# Mutations in a minibinder against a Streptomyces phosphopantetheine-binding protein

The target was a phosphopantetheine-binding protein from Streptomyces.

Target sequence: MTKNSDQWNSGDFSVESNLHPSGASAGAAVDLAESLWSEILGPDADTGTGFLENGGDSFRAVLLTTRLYELTGREVEYLDVLEADGAAAIARLLTTDTPGS

Starting binder: SFLDAIEKIQKKIRKLADLIKNADDEDSIREVADLLVEVARDIRDLRKEAKANGVDDEDIKDEIAELRQQHRDLTIVLVRVVKRVRKKEKKKKN

None of these binders was made or assayed; all structures and outcomes were computed.

## The interface faces of binder helices 2 and 3

The first candidate combined R44Y and R86W. Binder Arg44, in helix 2, had formed salt bridges with target Glu77, Asp80 and Glu83 and rested against Leu79; binder Arg86, in helix 3, had grazed target Leu63. The predicted interface after both mutations was less stable, and the starting design remained the incumbent. The candidate could not be placed reliably. Lost charge pairing was a possible cause, but neither mutation was tested alone.

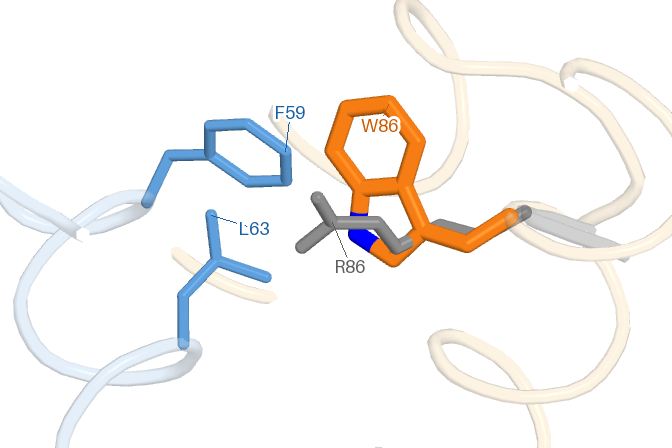
R86W near target Phe59 and Leu63, overlaid on the earlier pose, with the old side chain gray, the new one orange and target residues blue. The close-ups each come from a single predicted structure, whose polar contacts are dashed; the text follows the consensus of the predictions, so the two can differ.

V79W replaced a helix 3 valine that lay against target Thr66. The predicted binding verdict was a large improvement, and the candidate became the incumbent. The binder shifted, and its Trp79 contacted target Thr65, Thr66 and Tyr69. The broad indole probably covered surface that valine could not reach.

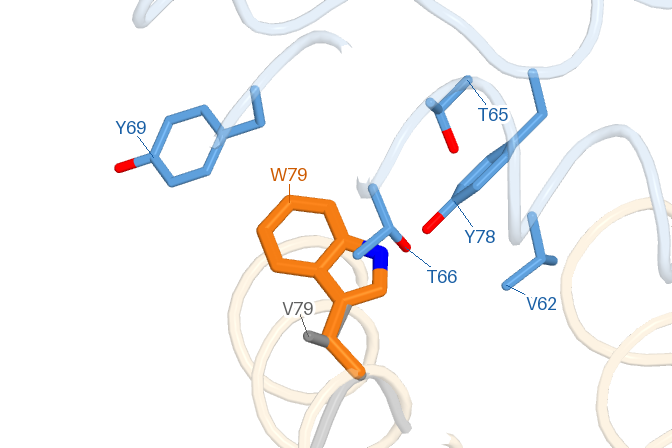
V79W near target Thr65, Thr66 and Tyr69, with the old binder overlaid on the new pose.

R72N and W79Y together replaced that tryptophan and an arginine paired with target Glu75. Introducing them lowered the binder's predicted affinity. Binder Asn72 had no persistent contact, while Tyr79 kept target Thr66 and Tyr69 but lost Thr65. Either loss could have contributed.

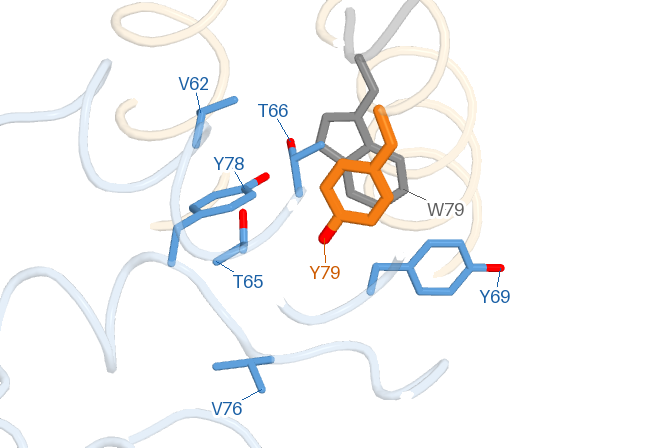
W79Y near target Thr65, Thr66 and Tyr69.

W79I exchanged the indole spanning target Thr65, Thr66 and Tyr69 for a branched aliphatic side chain. Computed binding was sharply down. Binder Ile79 reached only target Thr66, as valine had, suggesting a loss of coverage that a salt bridge gained between binder Lys83 and target Glu70 did not offset.

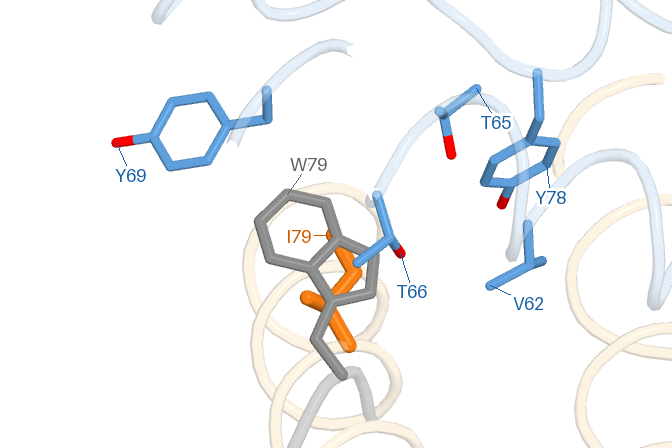
W79I near target Thr65, Thr66 and Tyr69.

W79F put a smaller aromatic ring in place of the same indole. The modelled interface was less stable, so the binder kept Trp79. Its replacement touched target Thr65, Thr66, Tyr69 and Tyr78, while binder His71 lost contact with that last tyrosine. Aromaticity alone seemed insufficient; the indole's size or NH group may have mattered.

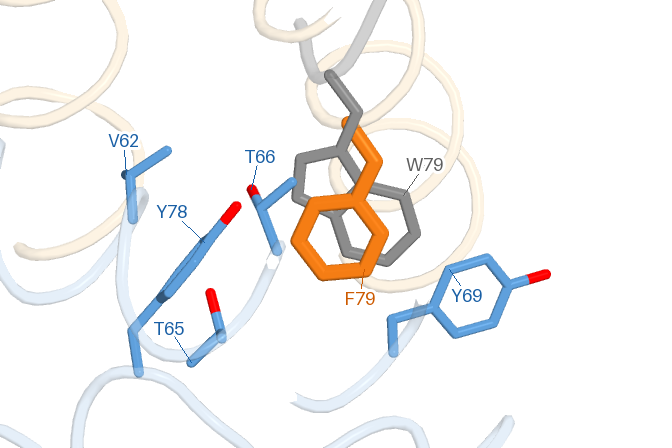
W79F near target Thr65, Thr66, Tyr69 and Tyr78.

R30F removed a helix 2 arginine that paired with target Asp57, leaned on Phe59 and lay near the like-charged Arg60. Binding was predicted to worsen. Binder Phe30 retained only the contact with target Phe59, so the salt bridge may have been worth more than relief from repulsion.

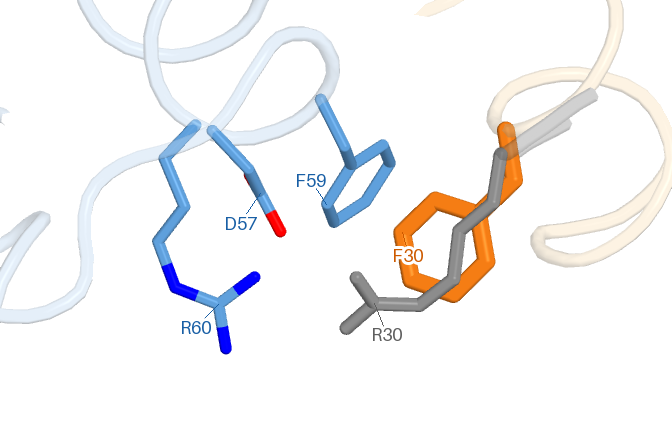
R30F near target Asp57, Phe59 and Arg60.

V82S altered a helix 3 valine that only brushed target Leu63. Introducing serine greatly lowered predicted affinity, and no reliable binding pose emerged. So marginal a contact did not explain the size of the loss, although the site may have needed a nonpolar group.

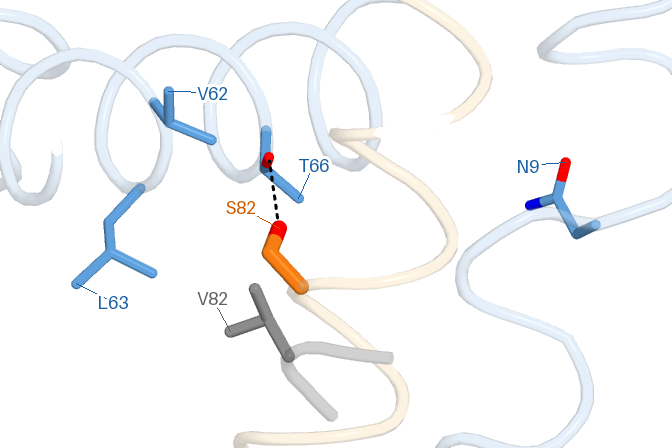
V82S near target Val62, Leu63 and Thr66.

## The target's Glu75 loop and binder helix 1

R72V removed the helix 3 arginine that formed a salt bridge with target Glu75. Expected binding was down. Binder Val72 hardly reached the glutamate, and a new contact between binder Ile76 and target Tyr69 apparently did not make up for the missing charge pair.

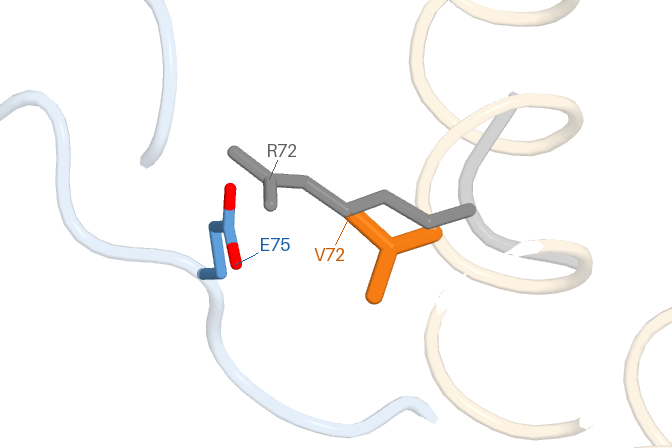
R72V near target Glu75.

I76R changed an isoleucine one turn further along helix 3 that had no consistent target contact. The predicted interface was more stable, and the candidate became the incumbent. Binder Arg76 lay against target Glu75 and formed a salt bridge with it, probably turning an unused position into a source of attraction.

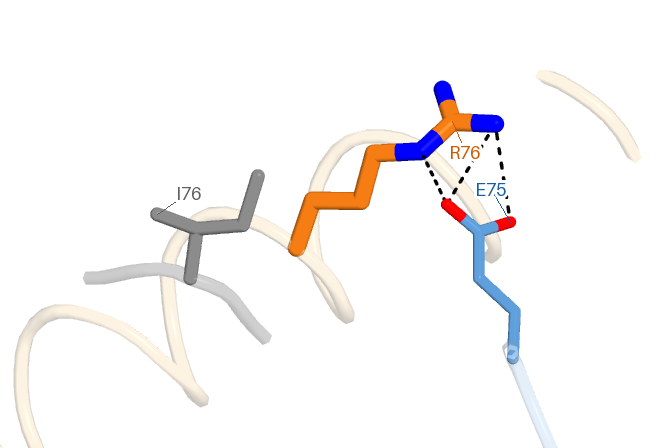
I76R near target Glu75.

A17L enlarged a helix 1 alanine with no lasting target contact. The computed verdict was weaker binding. Binder Leu17 also stayed clear of the interface, while target Tyr78 gained contact with binder Val37 and lost a hydrogen bond to binder Trp79. The effect was presumably indirect.

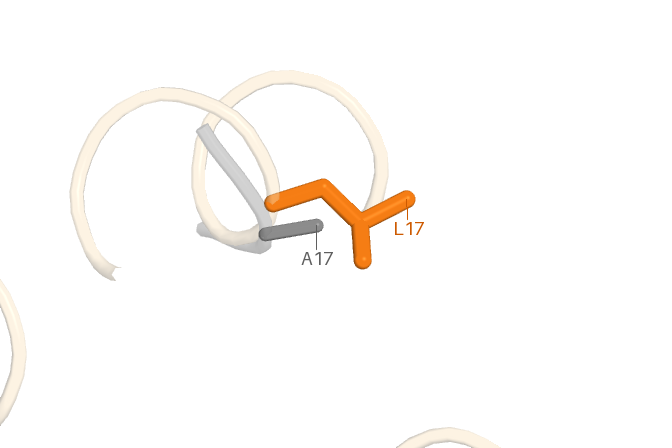
A17L, with the old binder overlaid on the new pose and no target residue near enough to draw.

R76E reversed the charge of the arginine now paired with target Glu75. The mutation greatly lowered expected affinity. Binder Glu76 sat near that glutamate and probably repelled it. Binder Arg41, Trp79 and Val82 also lost interactions with target Leu79, Tyr78 and Thr66, respectively.

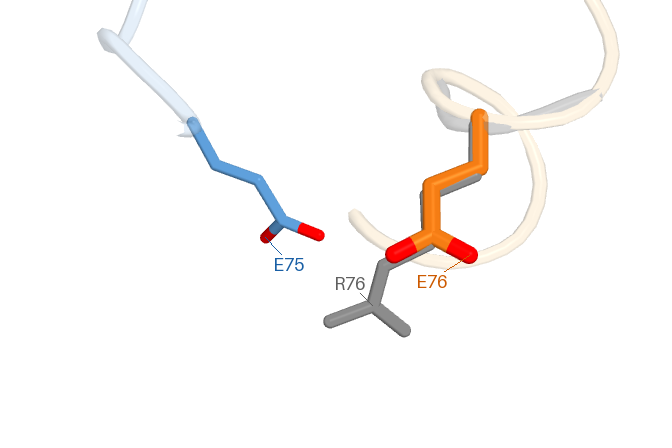
R76E near target Glu75, with the old binder overlaid on the new pose.

## The target surface from Glu75 to Tyr78

H71W enlarged a helix 3 histidine that lightly touched target Tyr78. Predicted binding was far down. Binder Trp71 lay against target Glu77 instead, and contacts were rearranged elsewhere, with binder Ala33 leaving target Val62. The indole may have been too bulky for this site.

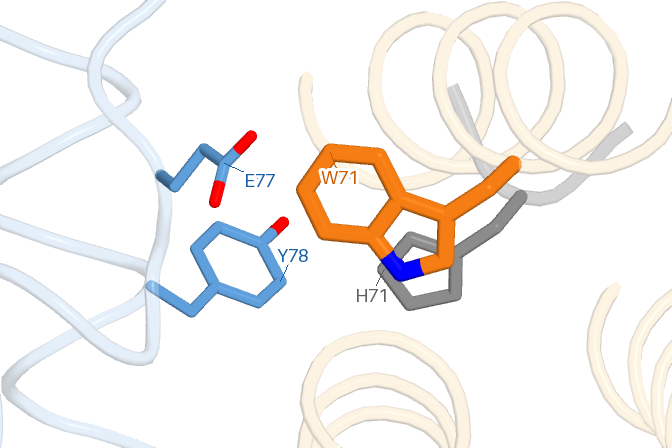
H71W near target Glu77 and Tyr78.

R76S substituted a short, neutral side chain for the arginine engaging target Glu75. The modelled interface was much less stable. Binder Ser76 held no target contact, and Trp79 lost its packing with target Tyr69 and its hydrogen bond to Tyr78. A loss without added negative charge suggested that arginine's reach and positive charge were useful in themselves.

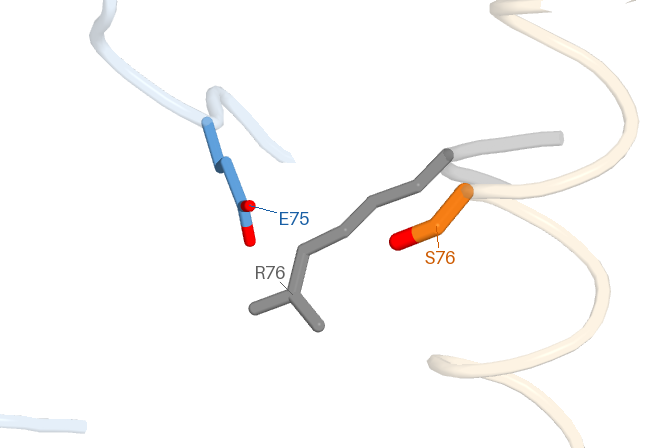
R76S near target Glu75.

L36K introduced a charge where a helix 2 leucine met target Tyr78. The predicted verdict was poorer binding. Binder Lys36 still touched the tyrosine, and binder Asp34 gained a hydrogen bond to target Ser58. These contacts did not explain the decline, though partly burying a charge may have been costly.

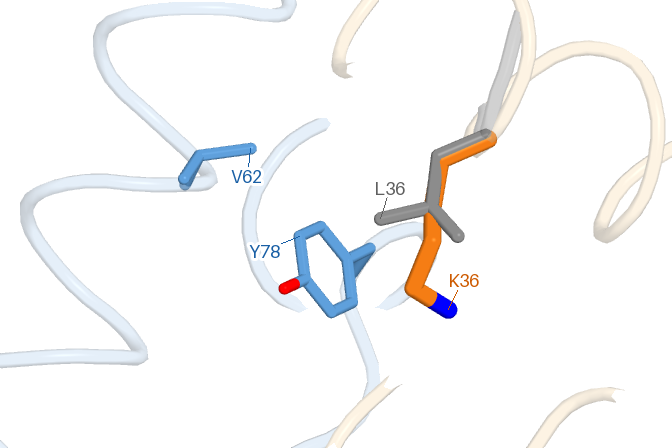
L36K near target Val62 and Tyr78.

## The target surface around Phe59 and Val62

E26F and L74H were applied together. Binder Glu26, in helix 2, had rested on target Phe59, whereas binder Leu74, in helix 3, had no regular target partner. Introducing the pair raised predicted affinity, and both were carried forward. Binder Phe26 contacted target Phe59, binder His74 remained unengaged, and binder Arg30 no longer lay near target Arg60. Aromatic packing was a plausible benefit, but neither mutation could be credited separately.

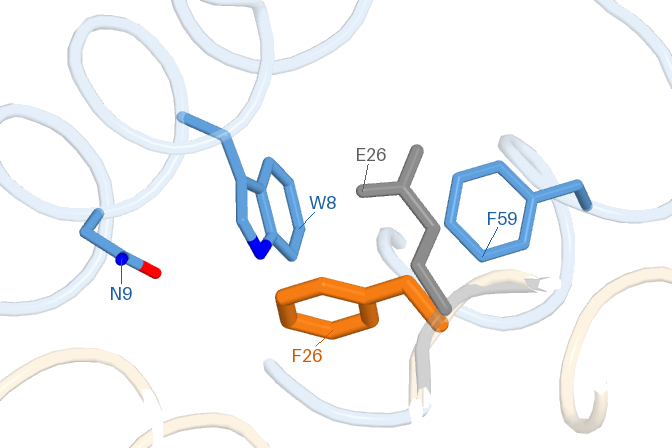
E26F near target Trp8, Asn9 and Phe59, with the old binder overlaid on the new pose.

A33I and V82I enlarged a helix 2 alanine touching target Ser58 and Val62 and a helix 3 valine now touching target Thr66. Computed binding fell steeply. Both isoleucines kept those partners, and binder Ile33 added target Phe59, but binder Val37 and Leu78 lost target Leu82 and Val62, respectively. Extra bulk at either site may have pushed neighbouring surfaces apart.

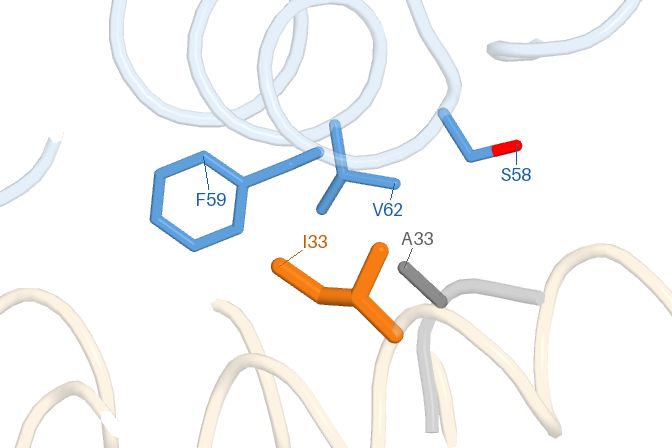
A33I near target Ser58, Phe59 and Val62.

D34Q and L78F changed a helix 2 aspartate that skimmed target Ser58 and a helix 3 leucine seated against target Val62. The predicted interface was far less stable. Both new residues kept the same partners, so the contacts neither explained the loss nor showed which mutation caused it.

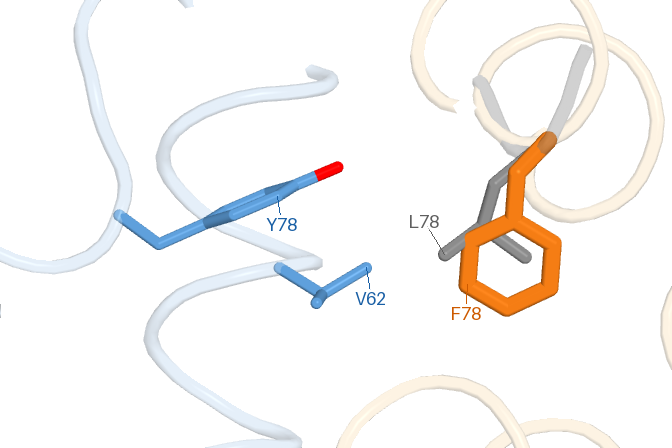
L78F near target Val62 and Tyr78.

## Contacts with target Tyr78 and Arg67

L36A shortened the helix 2 leucine lying against target Tyr78. Binding was predicted to improve, and the candidate became the incumbent. Binder Ala36 preserved the contact, while binder Thr75 gained a hydrogen bond to the same tyrosine. Unlike leucine or lysine, alanine may have left room for the ring to settle favorably.

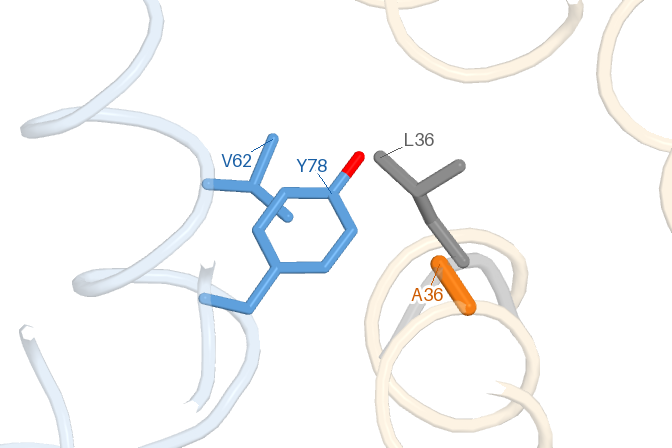
L36A near target Val62 and Tyr78.

R86E reversed the charge of a helix 3 arginine that rested against target Arg67 despite their like charges. Introducing glutamate greatly lowered predicted affinity, and the incumbent was retained. Binder Glu86 found no stable partner and the pose moved, separating binder Arg30 from target Phe59 and binder Trp79 from target Thr65. The arginine's packing may have outweighed its electrostatic cost.

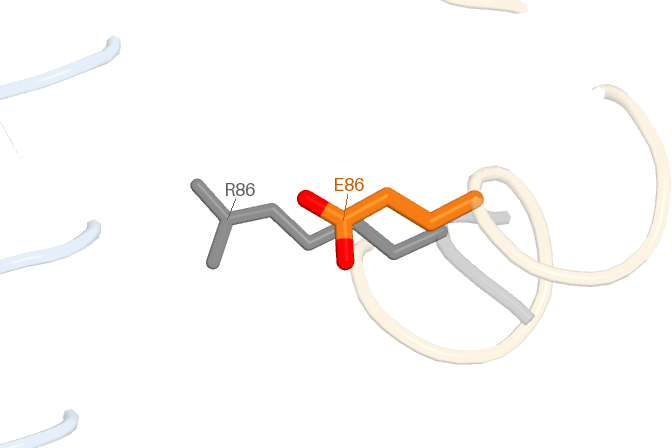
R86E, with the old binder overlaid on the new pose and no target residue near enough to draw.

## The complete interface

The best design carried E26F, L36A, L74H, I76R and V79W. It was predicted to bind far better than the starting binder, and its interface was modelled with confidence.

Final binder: SFLDAIEKIQKKIRKLADLIKNADDFDSIREVADLAVEVARDIRDLRKEAKANGVDDEDIKDEIAELRQQHRDHTRVLWRVVKRVRKKEKKKKN

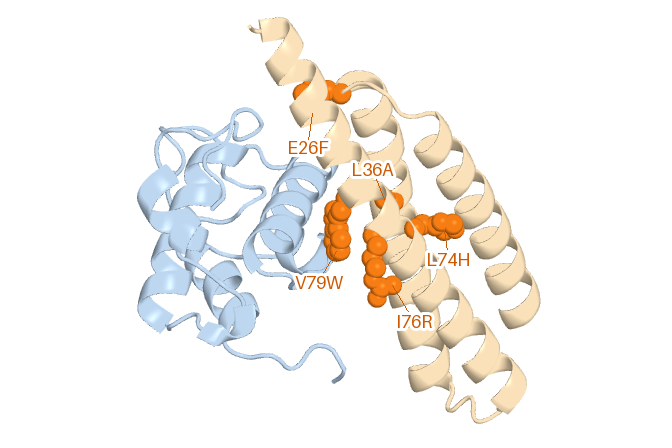
The final complex, with the target pale blue, the binder pale orange and side chains that differ from the start as orange spheres.

The predictions favored an interface carried by binder helices 2 and 3. Tryptophan was the best residue tried at binder position 79, covering target Thr65, Thr66, Tyr69 and Glu75 and hydrogen bonding to Thr65. Binder Arg72 and Arg76 suited target Glu75, and the retained binder Arg44 paired with target Glu83. Target Tyr78 was best served by a small side chain at binder position 36, alongside binder His71 and a hydrogen bond from Thr75. Binder Phe26, Ile29 and Arg30 surrounded target Phe59, although E26F was assessed only with L74H.

The predictions disfavored shrinking binder Trp79, replacing its arginines at positions 30, 72, 76 or 86 with the residues tried, and placing lysine at 36, serine at 82, tryptophan at 71 or leucine at 17. Added bulk at binder positions 33, 34, 78 and 82 also fared poorly, though it was tested only in paired mutations.